# A nanobody on the strand-and-helix face of pseudoazurin

The binder, a nanobody, covers a largely nonpolar face of pseudoazurin, a small copper protein that carries electrons. The face is built from a loop, the strand that follows it, and helical segments near the end of the chain. All three CDR loops of the binder take part. Whether a design binds here, and how well, is computed from modeled complexes of the two proteins, not measured.

Target, pseudoazurin from Hyphomicrobiales: MMSTDPNDPSVAMSFVPAFLKIEKGDTVIFEATQKGHNSATKKGMLPDGAKKWNGRINKSIEVTFDTDGTYGYFCVPHYSVGMVGLILVGDYSVNLEEARKVKQRGKAKKAFNALFEQADALK

Starting nanobody: QVKLQESGGGLVQPGGSLRLSCASSVPILRFYFTGWYRQAPGKQRELVAGILIPYGPKYADSVKGRFTISRDDAKNTVFLQMNSLTTEDTAVYYCNAKDATIRKENDYWGQGTQVTVSS

In silico complex, binder last:
Amino acid sequence: MMSTDPNDPSVAMSFVPAFLKIEKGDTVIFEATQKGHNSATKKGMLPDGAKKWNGRINKSIEVTFDTDGTYGYFCVPHYSVGMVGLILVGDYSVNLEEARKVKQRGKAKKAFNALFEQADALK
Amino acid sequence: QVKLQESGGGLVQPGGSLRLSCASSVPILRFYFTGWYRQAPGKQRELVAGILIPYGPKYADSVKGRFTISRDDAKNTVFLQMNSLTTEDTAVYYCNAKDATIRKENDYWGQGTQVTVSS
């Protein structure tokens, strides 16, 4: 879910949830519930053989995950404010450390650090 | 399976303080959301404060500056510090957590703890 809620600023410029653990074969819908957002894979933050996605602004997209791994993604216009997310699929350990090593900036760095801390707690 | 247990409610005079605790039977880092809701008689349950990972704490406008949500990951406990209480804060307070792993049940609630602010 891609959201800006003027009545609840805690969901502004957010993916809700920003952290998911799913299984191979599962489908995630990035719903455009608020204007100004998209979902795109972050370079280097996907397992080998997986397909990238880059949704259009204001368009919902549907992604089916056929490859185990750790997937980092972001809202392109709102990366600098930390609008990022992490999806863990099946045996996500296969590229977890490679995904963690991708350099991030500013609020996105803090957000991804928190997401990877959650990933470490699931083991 | 997942159990959330609130404590710390009670009767307090206006202007007083209470600290609510919510102990989780599982690591709270498992949840993408942990927070507090409240429900007064005849009213809808409303969000009071929450932590939505990876974002910072958020508060209902009616409690901003008076309430502070926090958590202790090592103790698997979420707290709500409530200061400067008024009679409008009287309600049953519920702990809520939402699981990041997709399961049959992903949305967990405590039993609730009564907070009564009365002179």

Residues are numbered sequentially along each chain, not by an antibody scheme. In the starting model, CDR1 lies near the target's Gln118, Ala121 and Leu122, with the binder's Tyr32 reaching over to Pro17. CDR2 spans the loop from Ser10 to Ala18 and the helical residues Ala111 and Leu115. CDR3 runs beside the strand, where the binder's Ala100 and Ile102 form backbone hydrogen bonds with Lys21. One blemish is the binder's Asp73, which sits close to Glu117, a residue of like charge.

## CDR2 at the helix, CDR3 at the strand

The first design carries P54Y and Y55Q, neighbors in CDR2. It is predicted to bind far more weakly than the start, which remains the working design. Pro54 packs against the target's Ala111 and Leu115, while Tyr55 covers Ser14 and Ala18 and its side chain hydrogen-bonds to the backbone of Phe15. The model places neither replacement reliably. Losing the Tyr55 ring may hurt, since glutamine offers less nonpolar surface, but the two substitutions cannot be separated.

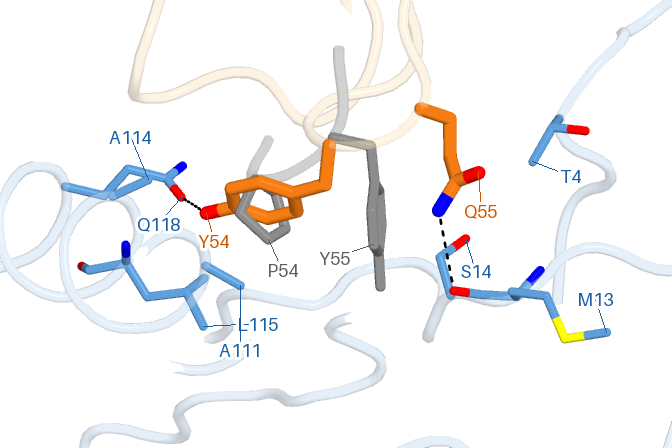
Close-up of P54Y and Y55Q, with the old side chains in gray, the new ones in orange and target residues including Ser14, Ala111 and Leu115 in blue. Dashes in these pictures mark polar contacts in a single prediction; the discussion ignores those that don't recur across predictions.

The next design combines F31T in CDR1 with A100M in CDR3. It falls far behind in the prediction, and the working design is unchanged. Phe31 makes a backbone hydrogen bond to Gln118; Ala100 packs on Phe19 and pairs with Lys21 through its backbone. Neither new residue has a dependable position in the model, so the contacts cannot say which change costs more. Methionine's greater bulk beside the strand is one possible problem.

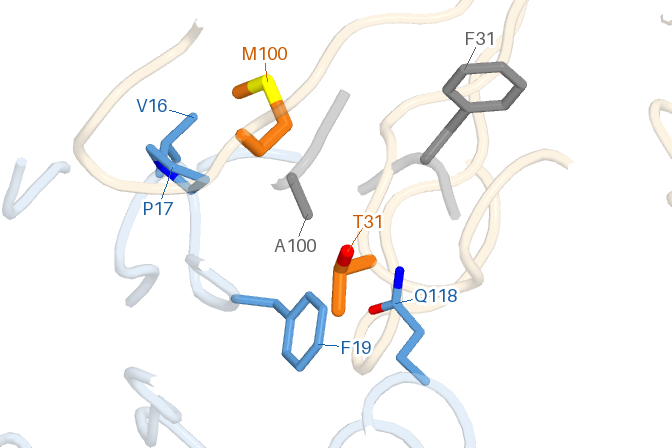
Close-up of F31T and A100M, laid onto the earlier design's pose, with Val16, Pro17, Phe19 and Gln118 of the target.

T101I changes a CDR3 residue between the two that pair with Lys21. This design comes out far ahead in the prediction and becomes the working design. Thr101 packs only on Lys21, whereas Ile101 reaches both Lys21 and Leu122. The likely benefit is the larger nonpolar side chain, which suits a leucine neighbor better than threonine does.

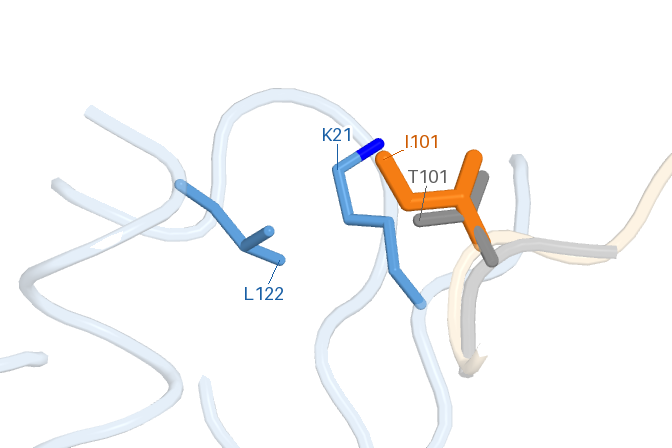
Close-up of T101I, with Lys21 and Leu122 of the target.

## CDR2 and CDR1 along the helical residues

I53D places an acid in the middle of CDR2. The substitution is predicted to destabilize the complex strongly, so Ile53 stays. In the working design Ile53 packs on Gln118; in the variant the binder adopts a different pose, and Asp53 lies against Pro17 instead. A charged side chain probably pays a price for being buried against such a nonpolar surface.

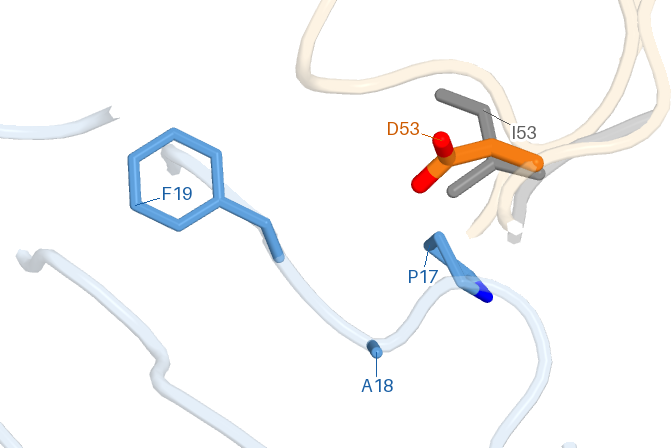
Close-up of I53D, with the old binder laid onto the new pose and Pro17, Ala18 and Phe19 of the target.

F31Y and P54L come together in the following design, one in CDR1 and one in CDR2. It is predicted to bind more weakly, a plain loss but not among the largest, and neither substitution is kept. Tyr31 preserves the backbone hydrogen bond to Gln118. Leu54 still packs on Ala111 and Leu115 and even adds Ala18. The contacts therefore do not explain the loss, nor do they show which substitution is responsible.

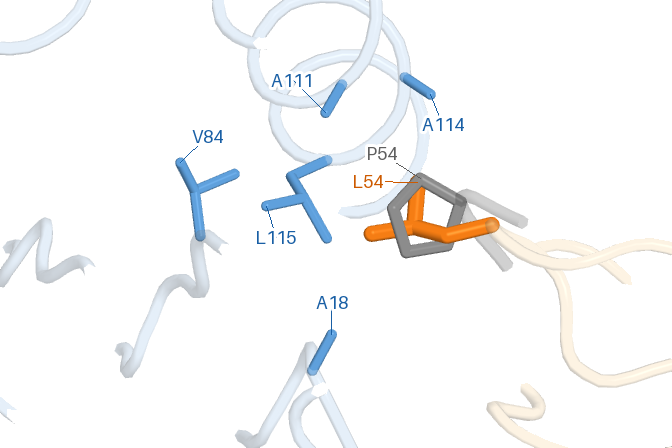
Close-up of P54L, with Ala18, Val84, Ala111, Ala114 and Leu115 of the target.

L29W in CDR1 is joined by A100S in CDR3. The prediction puts this design far behind, and the working design stands. There, Leu29 packs on Glu117 and Ala121 and makes a backbone hydrogen bond to Gln118, while Ala100 keeps its place on Phe19 and Lys21. Both replacements lack a trustworthy placement. Tryptophan may simply be too large for the space leucine fills, though serine could share the blame.

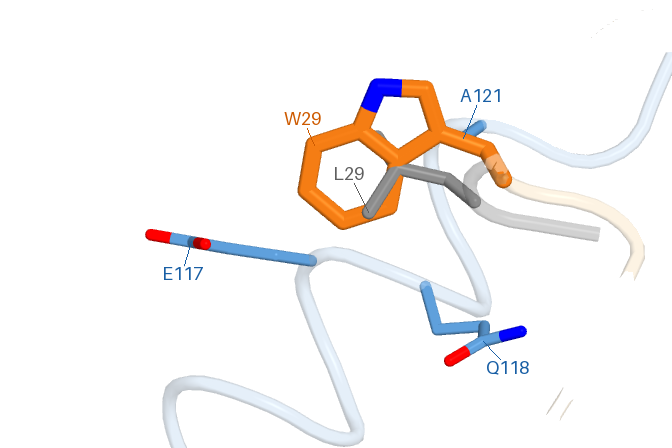
Close-up of L29W, with Glu117, Gln118 and Ala121 of the target.

## CDR3 beside the Lys21 strand

Y32F in CDR1 and A100G in CDR3 make up the next design. It is predicted to bind far more weakly and is set aside. Phe32 still packs on Pro17, and Gly100 keeps its backbone pairing with Lys21 but loses the contact with Phe19. Elsewhere, Leu29 gives up Ala121 and Arg30 gives up Leu122, while the binder's Arg103 gains a salt bridge with Asp26 and packing on Glu23. Glycine's missing side chain probably contributes, but the effect of Y32F is not isolated.

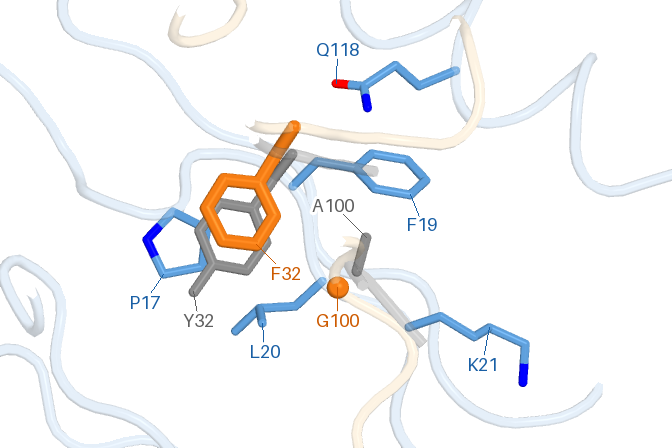
Close-up of Y32F and A100G, with Pro17, Phe19, Leu20, Lys21 and Gln118 of the target.

I102V trims a CDR3 side chain that faces the strand. This design is predicted to bind more tightly, by a plain margin, and valine enters the working design. Ile102 packs on Leu20 and Ile22; Val102 keeps Ile22 and the backbone pairing with Lys21 but gives up the contact with Leu20. The contact change alone does not account for the gain. Perhaps the slightly smaller side chain fits beside the strand with less crowding.

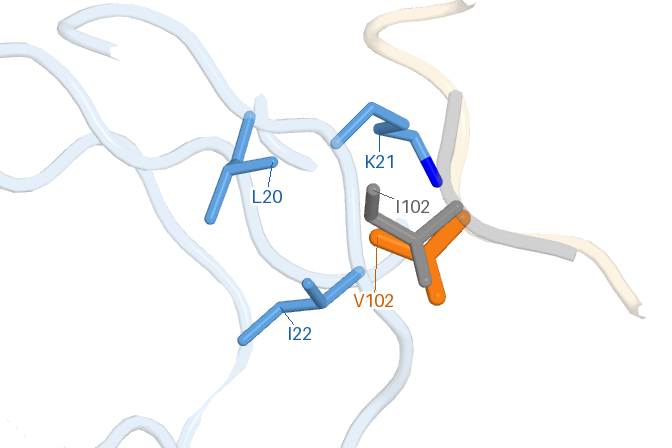
Close-up of I102V, with Leu20, Lys21 and Ile22 of the target.

## CDR1 around Gln118 and Leu122

F31L stands alone in the next design. It comes out far behind in the prediction, and Phe31 is retained. The backbone hydrogen bond that Phe31 makes to Gln118 is gone from the model, leaving Leu31 with only a marginal approach to that residue. Val102 picks up packing on Leu20, evidently without compensating. Leucine lacks the aromatic ring, which may help hold this part of CDR1 in place.

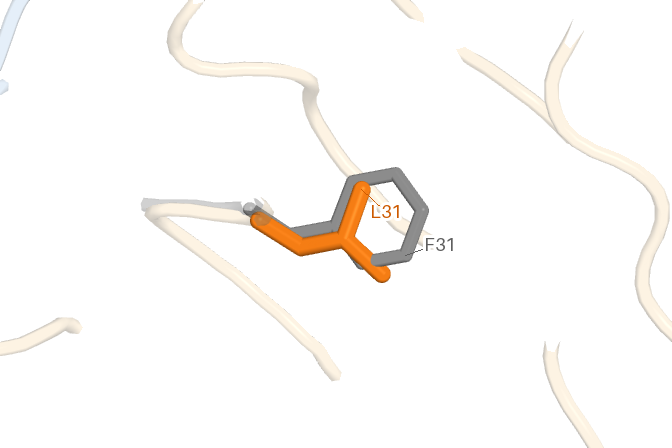
Close-up of F31L, where no target residue is close enough to be drawn.

R30S shortens the neighboring CDR1 side chain. It is predicted to destabilize the complex by a large margin, leaving the working design as it was. Arg30 packs on Leu122, but Ser30 makes at most slight contact with Leu122 and Gln118. Leu29 loses its packing on Gln118, Ile101 loses Leu122, and Ala100 moves from Phe19 toward Pro17 and Leu20. Arg103 gains a salt bridge with Glu23, yet the balance remains poor. Serine is probably too short to replace arginine's cover over Leu122.

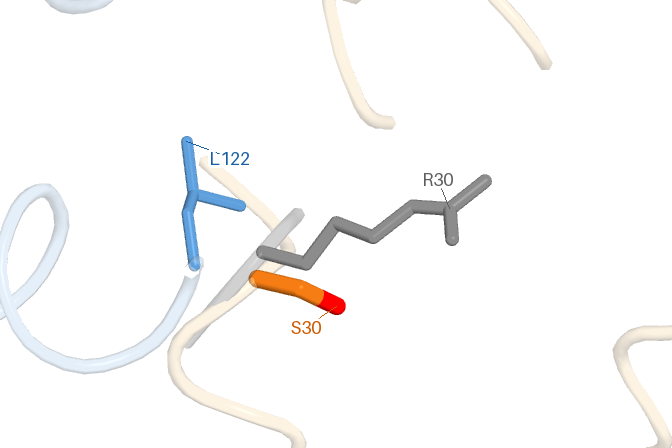
Close-up of R30S, with Leu122 of the target.

A100Y returns to CDR3, this time as a single substitution. The design is predicted to bind far more weakly, so Ala100 remains. Its small side chain packs on Phe19 while its backbone pairs with Lys21; the model gives Tyr100 no reliable position, so the fate of those contacts is unclear. A bulky ring so close to the strand is the likely difficulty.

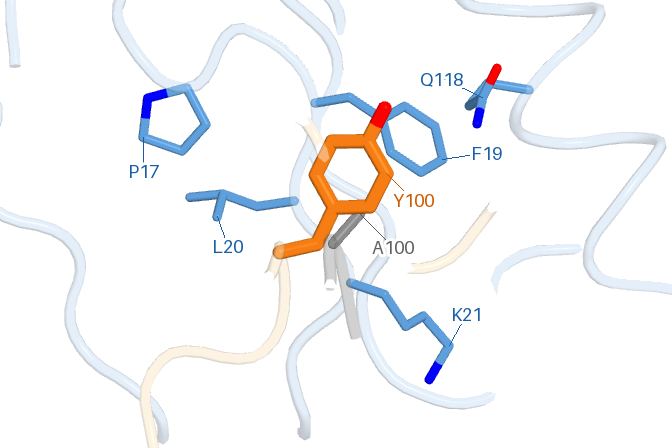
Close-up of A100Y, with Pro17, Phe19, Leu20, Lys21 and Gln118 of the target.

L29Y also stands alone, in CDR1. It falls far behind in the prediction and is not carried forward. Tyr29 keeps the backbone hydrogen bond to Gln118 and packs on Ala121 and Leu122, but loses leucine's packing on Gln118. The whole pose shifts: the binder's Phe33 and Tyr37 gain contacts with Pro6 and Asp5, Asp73 is no longer close to Glu117, and Ile101 loses Leu122. The larger side chain may force that shift.

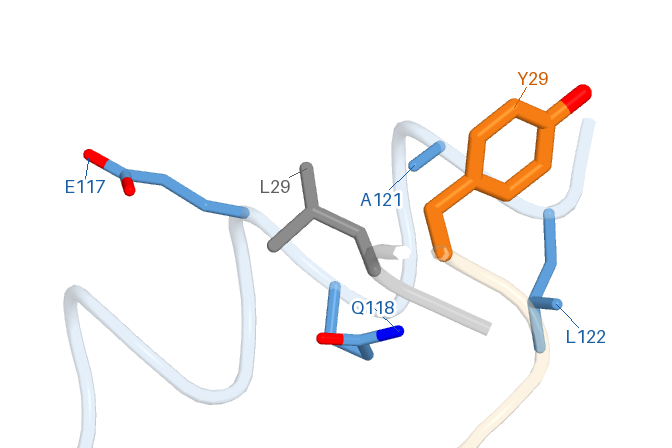
Close-up of L29Y, with Glu117, Gln118, Ala121 and Leu122 of the target.

## The Pro17 loop and the neighboring helical surface

Y32W in CDR1 is paired with P57N in CDR2. This design comes out ahead in the prediction, by a plain margin, and both substitutions join the working design. Tyr32 packs on Pro17, while Trp32 covers both Val16 and Pro17. Residue 57 has no steady contact with the target before or after. Tyr55 also gains packing on Phe15, and the like-charge approach of Asp73 to Glu117 disappears. Tryptophan's broader aromatic surface plausibly helps, but the contribution of P57N remains unknown.

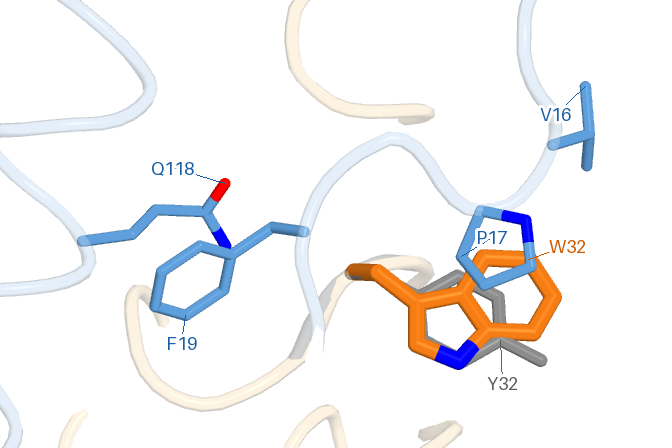
Close-up of Y32W, with Val16, Pro17, Phe19 and Gln118 of the target.

P54F puts an aromatic ring in CDR2. It is predicted to bind far more weakly, and Pro54 is kept. Phe54 holds proline's contacts with Ala18, Ala111 and Leu115 and adds Ala114, while Tyr55 gains Val16. More contacts accompany a worse prediction, so contacts do not explain the result; the extra bulk may cost more than it returns.

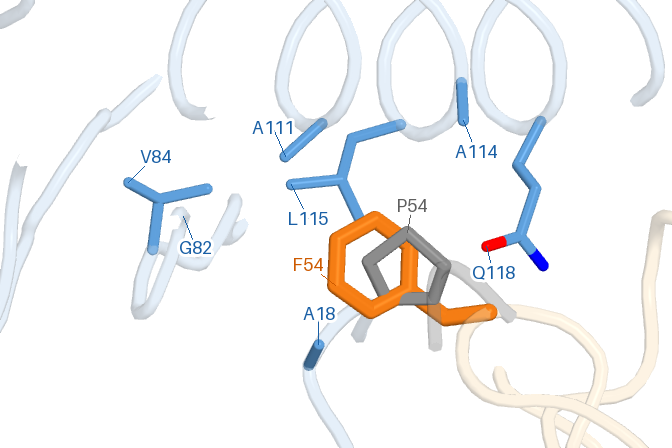
Close-up of P54F, with target residues including Ala18, Ala111, Ala114 and Leu115.

L29F makes one further change in CDR1. The design is predicted to bind far more weakly, and Leu29 stays. Phe29 retains the backbone hydrogen bond to Gln118 and the packing on Ala121, but loses side-chain packing on Glu117 and Gln118. Lys58 gains contact with Val11, without rescuing the prediction. As with tyrosine, the ring seems to suit this site less well than leucine.

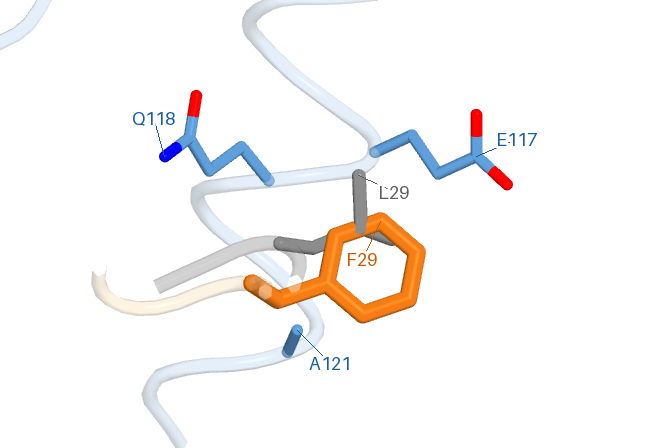
Close-up of L29F, with Glu117, Gln118 and Ala121 of the target.

## The complete interface

The best design overall is the working design with T101I, I102V, Y32W and P57N. It is predicted to bind far more tightly than the start, and its interface is modeled with confidence.

Best design: QVKLQESGGGLVQPGGSLRLSCASSVPILRFWFTGWYRQAPGKQRELVAGILIPYGNKYADSVKGRFTISRDDAKNTVFLQMNSLTTEDTAVYYCNAKDAIVRKENDYWGQGTQVTVSS

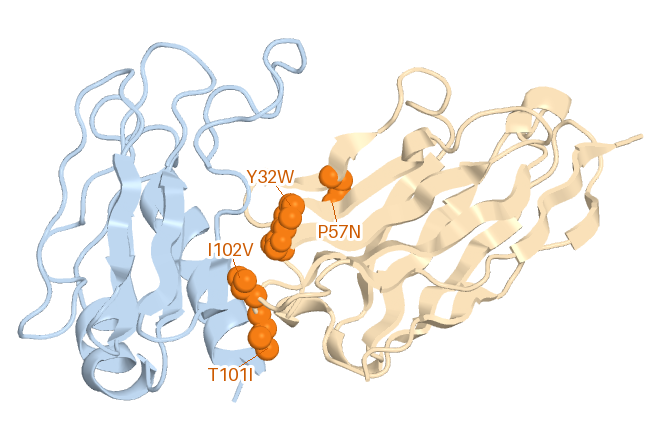
The whole final complex, with the target in pale blue, the binder in pale orange and the side chains that differ from the start as orange spheres.

## What this target wants from a binder

The predictions favor a snug, mostly nonpolar binder surface. In CDR1, position 29 favors leucine over larger aromatic residues, and position 30 favors a long side chain such as arginine that can cover Leu122. Position 31 favors phenylalanine over leucine; tyrosine there is unresolved because it was tried only alongside P54L. Position 32 appears to favor a broad aromatic side chain over Val16 and Pro17, although tryptophan's benefit is not separated from that of P57N.

In CDR2, position 53 favors a nonpolar side chain and disfavors an acid. Position 54 favors compact proline, and extra contacts from a larger residue are no guarantee of a better prediction. Tyr55 bridges the loop through packing and a side-chain hydrogen bond, and is best kept, though its replacement was tried only together with P54Y.

In CDR3, position 100 favors alanine: tyrosine fares badly alone, while glycine, serine and methionine do so only in combinations. Position 101 favors isoleucine, which reaches Leu122, and position 102 favors valine beside Ile22. Across this face, the predictions favor matching each side chain's size to its site over adding bulk, and keeping charge away from the nonpolar center.